# A nanobody against the UPF0301 protein ERX46_10745

The surface this nanobody covered on the UPF0301 protein ERX46_10745, from Crocinitomicaceae, was a patch of strands and loops rich in aromatic side chains, with acidic residues around its edge. Everything described here, from the structures to the changes in binding, was computed rather than measured.

Target sequence: MAIDLSFENKRKPRKGRVLISDPFSKDDYFGRSVVYMCDYNSEGTFGFVLTNFLDIDLSEVAKNFPDVGANIGIGGPVQTENIFFIHTLGDGLPGSIEVDDGIYIGGDYDLLTEQLNDGTADPSKVRFFLGYSGWDPGQLEEEINRNNWIVAPVLNPLEIMDTSITDIWQRFMKREGKKYDILSRAPIDFNDN

Starting nanobody: QVQLQESGGGLVQAGGSLRLSCKASGISVSRSEVTWYRQAPGKERELVALIDGFGTIKTVDSVKGRFTISRDNVQNTVYLEMNNLKPEDTAVYYCNAERMLSGAQYWGQGTQVTVSS

A model of the two together, with the target as the first chain:
Amino acid sequence: MAIDLSFENKRKPRKGRVLISDPFSKDDYFGRSVVYMCDYNSEGTFGFVLTNFLDIDLSEVAKNFPDVGANIGIGGPVQTENIFFIHTLGDGLPGSIEVDDGIYIGGDYDLLTEQLNDGTADPSKVRFFLGYSGWDPGQLEEEINRNNWIVAPVLNPLEIMDTSITDIWQRFMKREGKKYDILSRAPIDFNDN
Amino acid sequence: QVQLQESGGGLVQAGGSLRLSCKASGISVSRSEVTWYRQAPGKERELVALIDGFGTIKTVDSVKGRFTISRDNVQNTVYLEMNNLKPEDTAVYYCNAERMLSGAQYWGQGTQVTVSS
């Protein structure tokens, strides 16, 4: 009996789901990454890479960034000089849009930073990114059809909000079952030969 | 063709309110950074407020707490709700839309707001 170890997507993309990258991709931004899809429709896809982190304390070099010990994500290659955020603060942040299941995107940045600085917002409920990821219309579907990604639900907001988790890609692969757990342990050059 | 049409301007007494609309066609406001600018006579055009496709809102300090930017994706329209208007808010208000992926920018023709004392 042959064991099927193919990396094949079984789910439709939609906002609030994640993209889990092919274990053998050598892409600089997206290799062994998880991307949270903030929006998905016929006009394309936007999201944030969850697996890449800035190794510099941004509060030490940017005046407008709150000093709350936040771990800053590198969300993707688009507009890397700009700060973006997702949060679970609910409707307490004006202008926010619910993506899915209590996870919100955007809102009033100046108010957010005021609330973080004065302690009225819980910093563990906010996740910051430099830059974002974008796909043109049809591009994500083509990449999925080439088995570059599998689509998975977010079952608990902490799976994407807890920045202390350093093995996010491995956790999502393991959660997807034994086949994907096995694939997550293969060396990145396994299929090169 | 991309078109942006501002409306909702007019003459209002100080302390009053107006709501400006920027209705877009040929471009999706949900996939754009939409910015309201204003230009008073003899002054440079200045940013007032913006909303991007991720829902990030930034508002200039001089109007913070008085002006609110919002978006209606079904109507493909961005609004600027202006409250407690002051004479210094008198200007032509323009909307700008920038496509998030390509960076292409488009301007409306503007709508006049006049606040009398």
């Amino acid at each position: 009996m042959a064991i099927d170890l193919s990396f094949e997507n079984k789910r439709k993309p939609r906002k609030g789901r994640v993209l889990i990258s092919d274990p053998f991709s050598k892409d600089d931004y997206f290799g062994r990454s998880v991307v949270y899809m903030c929006d998905y429709n016929s006009e394309g896809t936007f999201g944030f890479v969850l697996t890449n982190f800035l190794d510099i304390d941004l509060s030490e070099v940017a005046k407008n960034f709150p000093d709350v010990g936040a771990n800053i994500g590198i969300g993707g290659p688009v507009q890397t000089e700009n700060i973006f955020f997702i949060h679970t603060l609910g409707d307490g942040l004006p202008g926010s849009i619910e993506v899915d299941d209590g996870i919100y995107i955007g809102g009033d940045y100046d108010l957010l930073t005021e609330q973080l600085n004065d302690g009225t917002a819980d910093p563990s409920k906010v996740r910051f990114f430099l830059g974002y990821s974008g796909w043109d219309p049809g591009q994500l579907e083509e990449e999925i059809n080439r088995n570059n990604w599998i689509v998975a639900p977010v079952l608990n907001p902490l799976e994407i909000m807890d920045t202390s988790i350093t093995d996010i890609w491995q956790r999502f692969m393991k959660r997807e079952g034994k086949k994907y757990d096995i694939l997550s342990r293969a060396p990145i050059d396994f299929n090169d030969n | 063709q991309v078109q942006l049409q501002e409306s909702g301007g007019g003459l209002v007494q100080a302390g009053g309110s107006l709501r400006l609309s920027c209705k877009a066609s040929g471009i999706s406001v949900s996939r754009s950074e939409v910015t309201w600018y204003r230009q008073a006579p003899g002054k440079e055009r200045e940013l007032v407020a913006l909303i991007d496709g991720f829902g990030t809102i930034k508002t200039v300090d001089s109007v913070k707490g008085r002006f609110t930017i919002s978006r209606d994706n079904v109507q493909n329209t961005v609004y600027l709700e202006m409250n407690n208007l002051k004479p210094e808010d008198t200007a032509v208000y323009y909307c700008n839309a920038e496509r998030m992926l390509s960076g292409a920018q488009y301007w409306g023709q503007g709508t006049q707001v006049t606040v009398s004392s």

Numbering is sequential along each chain and follows no antibody convention. In the starting model, the binder's CDR1 lay against the target's D39 to F46 stretch, CDR2 reached F84 and the G107 loop, and CDR3 lay near Y132 to D136. Each candidate was made from the best design so far and compared with it.

## 1. F54Y

F54Y was predicted to weaken binding greatly. The CDR2 phenylalanine had nestled among the target's C38, F46, F48, F84, I105 and Y132, but with tyrosine the complex could not be modelled reliably. The only addition was a hydroxyl, so I would infer that this largely nonpolar pocket accommodated polar groups poorly.

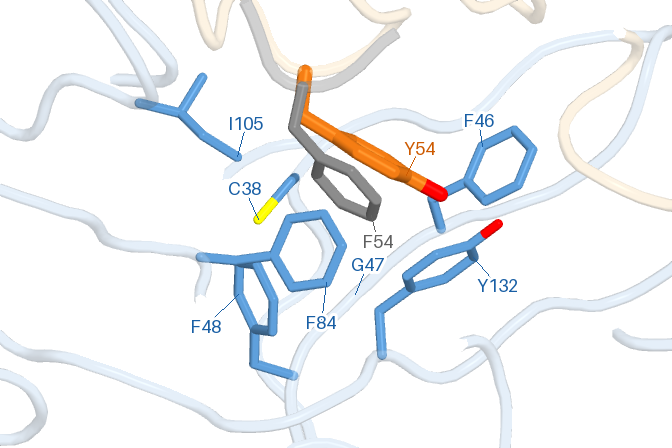
F54Y laid onto the earlier design's pose, with the old side chain gray, the new one orange, and the target's C38, F46, F48, F84, I105 and Y132 blue. Each close-up shows one of several predicted models, with close polar atoms joined by dashes; the text goes by what most predictions agree on, which may be fewer bonds.

## 2. S28L

The binder bearing S28L was expected to hold the target about as well as the best design so far. In CDR1, serine had only grazed the target's E43, whereas leucine rested against it. An acidic loop residue probably offered leucine little hydrophobic reward, and the substitution was not kept.

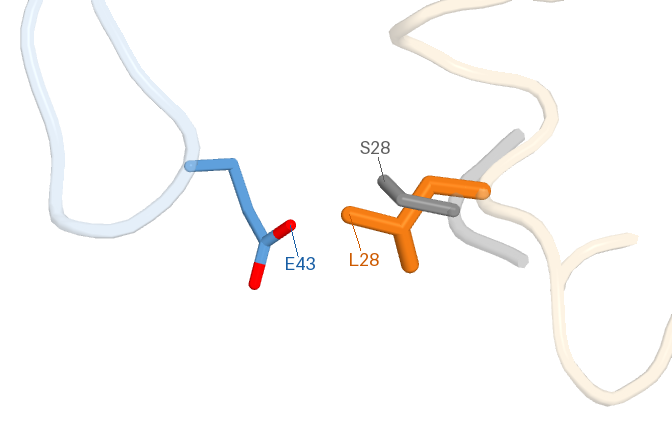
S28L beside the target's E43.

## 3. S30D

When S30D was introduced, the modelled complex was about as tight as before. This CDR1 serine had also just brushed the target's E43, and aspartate put a negative charge near both D39 and E43. Solvent may have screened the repulsion, but with nothing gained, serine stayed.

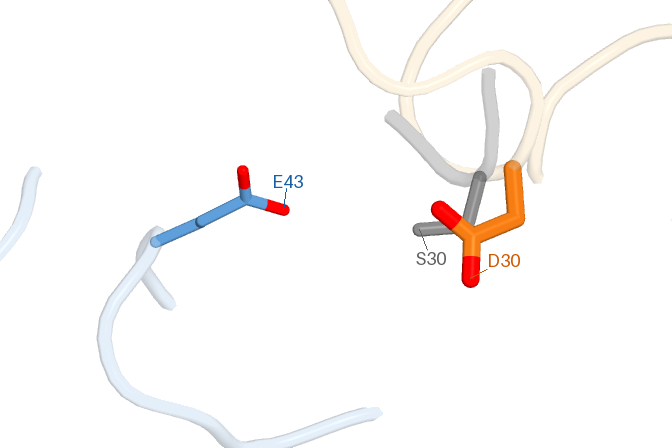
S30D beside the target's E43.

## 4. L101E

For L101E, the predicted outcome was a large loss of affinity. The CDR3 leucine had lain against the target's F46, G134, W135 and D136, and the glutamate variant found no dependable binding geometry. Burying a carboxylate against aromatic rings is costly, and the nearby D136 probably made matters worse.

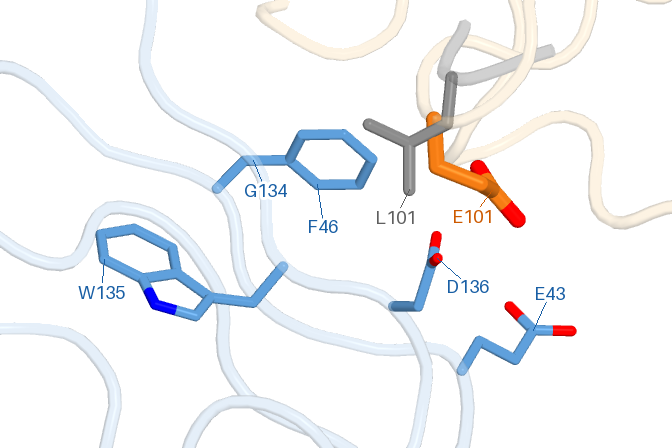
L101E with the target's E43, F46, G134, W135 and D136.

## 5. R99K

Variant R99K showed a gain in computed affinity and became the best design so far. Neither arginine nor lysine at this CDR3 position made a lasting contact with the target. Elsewhere, the binder's R31 gained a hydrogen bond to the backbone of the target's E43, and its I57 settled against the target's G107. The effect may have been indirect, since the local contacts did not explain it.

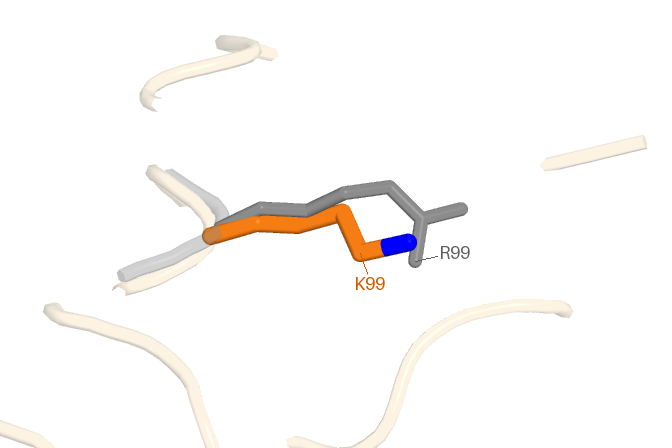
R99K, with no target residue close enough to be drawn.

## 6. T56S

T56S, made with K99 in place, sent predicted affinity sharply down. The CDR2 threonine had lightly touched the target's F84, F85, G106, G107 and Y109. Serine kept all of these except Y109, and the binder's K58 lost its hold on that tyrosine too. These were modest changes for so large an effect, so threonine's branched side chain may also have been steadying the loop.

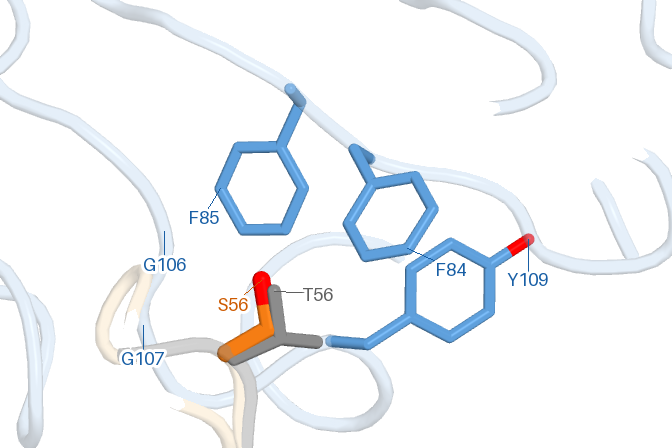
T56S with the target's F84, F85, G106, G107 and Y109.

## 7. M100S

The binder bearing M100S was predicted to bind far less well than the best design so far. In CDR3, methionine had leaned on the target's F46 and Y132 while its backbone hydrogen-bonded to Y132. With serine, the binder's placement became uncertain. A short polar side chain presumably could not cover those rings as the long, flexible methionine had.

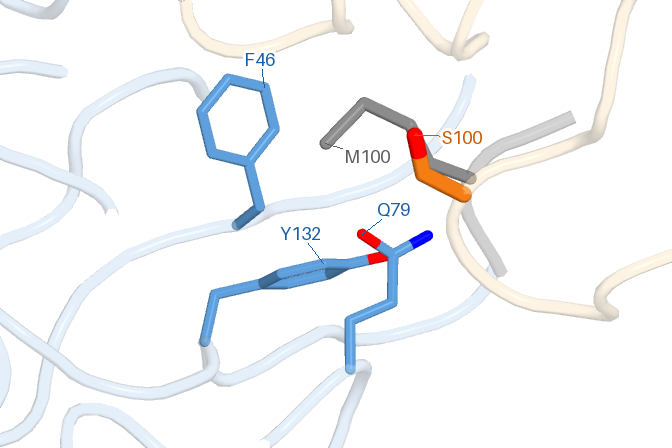
M100S with the target's F46, Q79 and Y132.

## 8. D52N

With D52N, the modelled complex was much weaker. The CDR2 aspartate had sat against the target's F84, which asparagine only skimmed. Farther along the binder, K58 lost contact with the target's Y109, and T59 lost a backbone hydrogen bond to the target's D110. Because the two side chains are nearly the same size, I suspect the carboxylate helped hold CDR2 in shape.

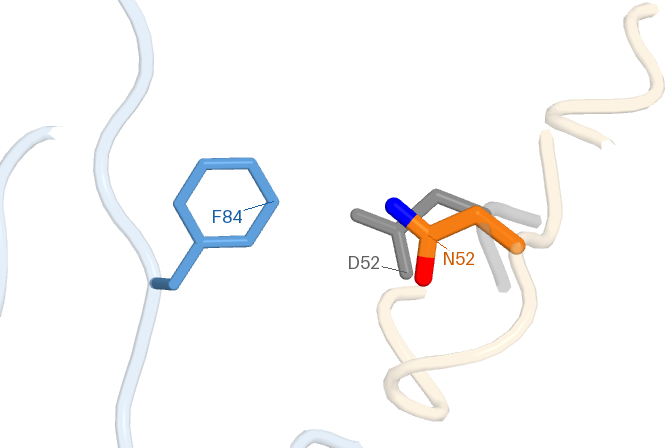
D52N beside the target's F84.

## 9. G55A

For G55A, the prediction was a large gain of affinity, and it joined R99K in the best design so far. The CDR2 glycine had made a backbone-to-backbone hydrogen bond with the target's G107. Alanine preserved it and added a methyl group against the target's I97, plausibly filling a small hydrophobic gap while stiffening the loop.

The interface also adjusted elsewhere. The binder's F54 lost contact with the target's I105, and the hydrogen bond to the target's Y132 passed from the backbone of the binder's M100 to that of L101.

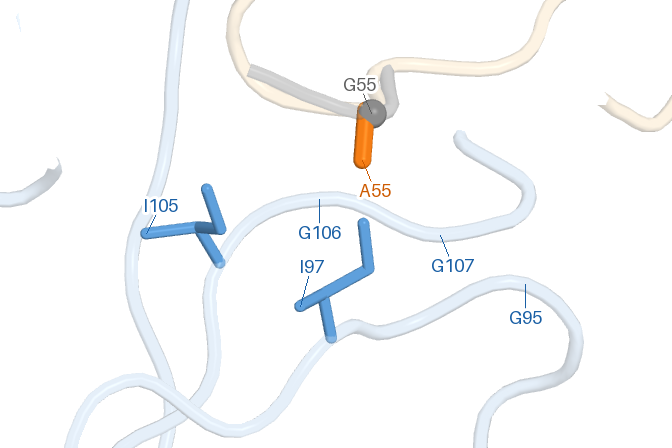
G55A with the target's G95, I97, I105, G106 and G107.

## 10. F54Y

Variant F54Y, this time alongside A55 and K99, showed a large loss in computed affinity. Phenylalanine had remained among the target's C38, F46, F48, F84 and Y132, with its backbone hydrogen-bonded to that of G106. Tyrosine again gave no trustworthy model of the complex, suggesting that the adjusted pocket was no more welcoming to a hydroxyl.

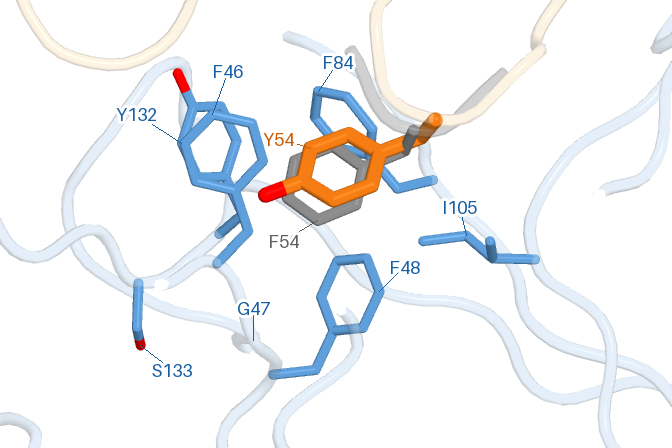
F54Y with the target's F46, F48, F84, I105, Y132 and S133.

## 11. F54N

F54N brought predicted affinity steeply down. Asparagine replaced the ring in that same aromatic pocket with a small polar amide, and the binder could no longer be placed with any certainty. As both a larger and a smaller polar residue had fared badly, the pocket seemed to need a well-fitting nonpolar occupant.

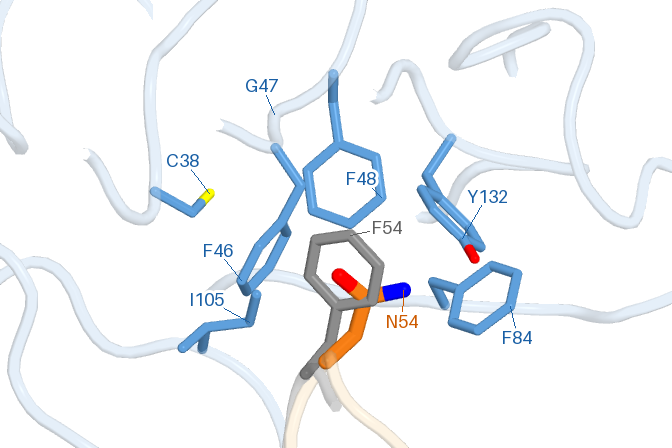
F54N with the target's C38, F46, F48, F84, I105 and Y132.

## 12. D52Y

The binder bearing D52Y was expected to bind much more weakly than the best design so far. In that design, aspartate made only glancing contact with the target's F84. A tyrosine could in principle stack on that ring, but no reliable complex emerged. Like asparagine, it removed the carboxylate that may have supported CDR2, and its bulk may have added crowding.

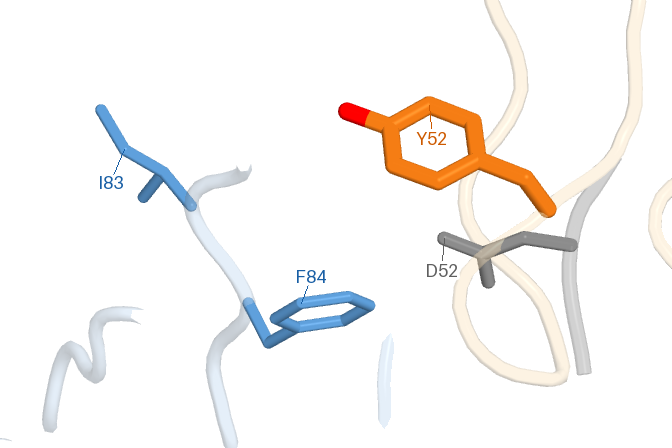
D52Y with the target's I83 and F84.

## 13. T56V

When T56V was introduced, the modelled complex was tighter, and the substitution was carried forward with G55A and R99K. Threonine's faint contacts with the target's F84, F85, G106, G107 and Y109 gave way to firm packing against F84 and F85. Valine keeps the branched shape that serine lacked, while exchanging the hydroxyl for a methyl group, which probably suited the phenylalanines better.

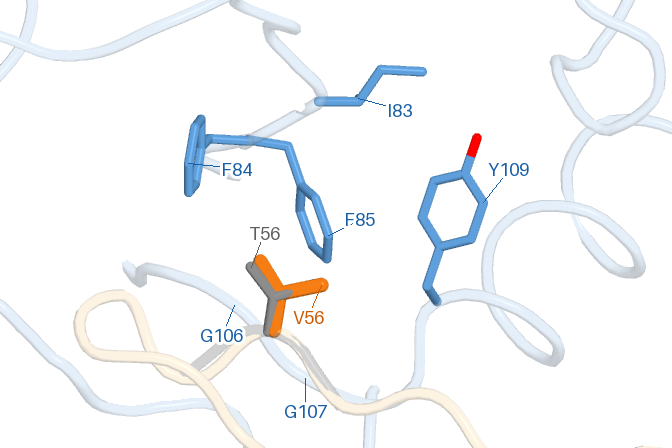
T56V with the target's I83, F84, F85, G106, G107 and Y109.

## 14. V56W

For V56W, the predicted outcome was a heavy loss of affinity. Valine had fitted against the target's F84 and F85, whereas tryptophan left the binding geometry unresolved. Hydrophobicity alone was apparently not enough. Taken with serine and threonine, this suggested a space suited to a compact, branched side chain and too small for an indole.

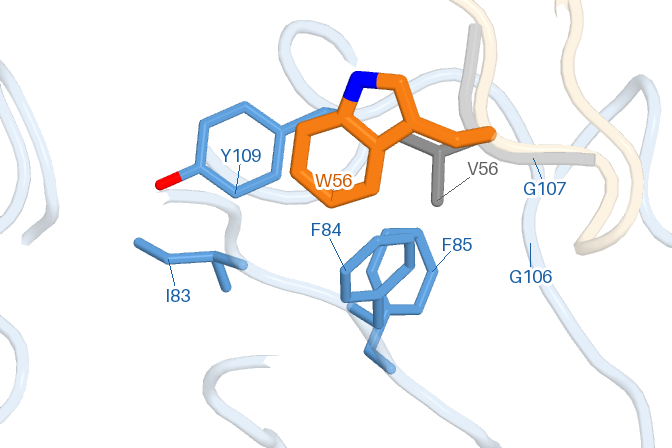
V56W with the target's I83, F84, F85, G106, G107 and Y109.

## 15. L101I

Variant L101I showed a loss in computed affinity. Leucine had contacted the target's F46, V78, G134, W135 and D136, with a backbone hydrogen bond to Y132. Isoleucine kept W135 and D136 and picked up G44, but gave up the rest.

The binder's M100 also came away from the target's F46, while its F54 gained contact with the target's G47. The binder's R31 traded hydrogen bonds to the target's N41 and E43 backbone for packing against N41 and a salt bridge with E43. Isoleucine was less damaging than glutamate had been, so the site appeared to favor both nonpolar character and leucine's particular shape.

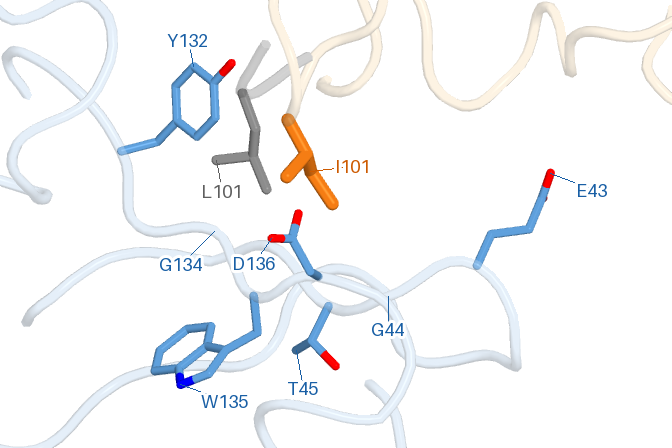
L101I with the target's E43, G44, Y132, G134, W135 and D136.

## 16. E98A

E98A lowered the predicted affinity. The CDR3 glutamate had hydrogen-bonded to the target's Q79, whereas alanine made no persistent contact. The binder's L101 also lost touch with the target's V78, and the hydrogen bond to the target's Y132 returned to the backbone of the binder's M100. The link to Q79 may therefore have helped position the rest of CDR3.

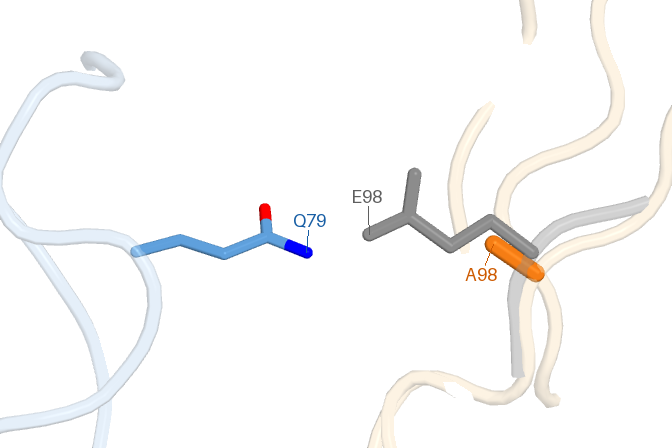
E98A beside the target's Q79.

## 17. D52W

The binder bearing D52W was predicted to hold the target far less well than the best design so far. Aspartate had been resting against the target's F84, and tryptophan, like tyrosine, yielded no credible arrangement of the complex. Bulk could not account for the asparagine result, so the likeliest common cause was loss of the carboxylate, although the contacts with the target did not establish its role.

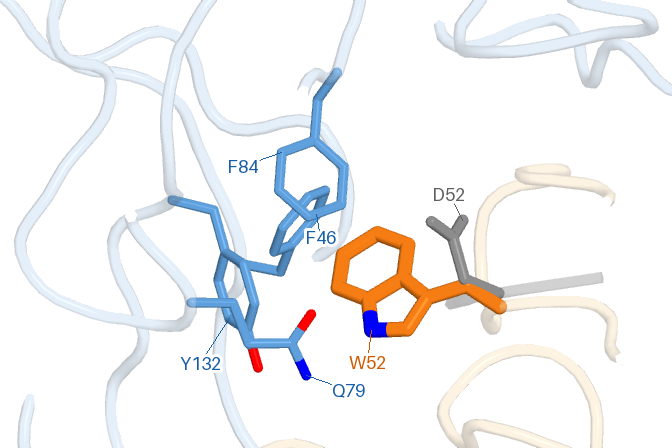
D52W with the target's F46, Q79, F84 and Y132.

## The final design

The best design overall was candidate 13, carrying G55A+T56V+R99K. It was predicted to bind far better than the starting nanobody, and its interface was modelled with confidence.

Final nanobody: QVQLQESGGGLVQAGGSLRLSCKASGISVSRSEVTWYRQAPGKERELVALIDGFAVIKTVDSVKGRFTISRDNVQNTVYLEMNNLKPEDTAVYYCNAEKMLSGAQYWGQGTQVTVSS

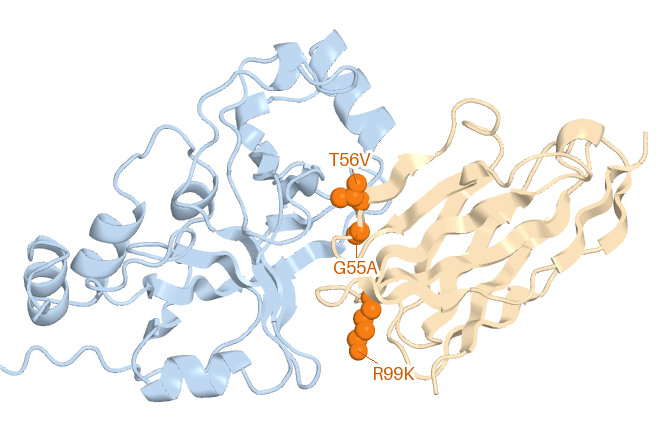
The whole final complex, with the target pale blue, the binder pale orange, and the side chains that differ from the start as orange spheres.

## What this target wants from a binder

The predictions favored closely fitted nonpolar side chains over the target's aromatic patch. In CDR2, that meant phenylalanine at 54 in the pocket around the target's F46, F48, F84 and Y132, alanine at 55 against its I97, and valine at 56 against its F84 and F85. Backbone hydrogen bonds tied this loop to the target's G106, G107 and Y109. In CDR3, methionine at 100 and leucine at 101 covered the target's F46 and the Y132 to D136 stretch.

Around that core, the models preferred aspartate at binder position 52, glutamate at 98 facing the target's Q79, and lysine over arginine at 99. The binder's R31 and K64 formed salt bridges with the target's D39 and D110, respectively, though neither was tested by substitution. Binder positions 28 and 30 tolerated the changes tried without benefit.

The predictions argued against polar replacements at binder positions 54, 100 and 101, against either serine or tryptophan at 56, and against every replacement tried at 52. Even exchanging leucine for isoleucine at 101 carried a predicted cost, so the shape of a side chain deserves as much attention here as its hydrophobicity.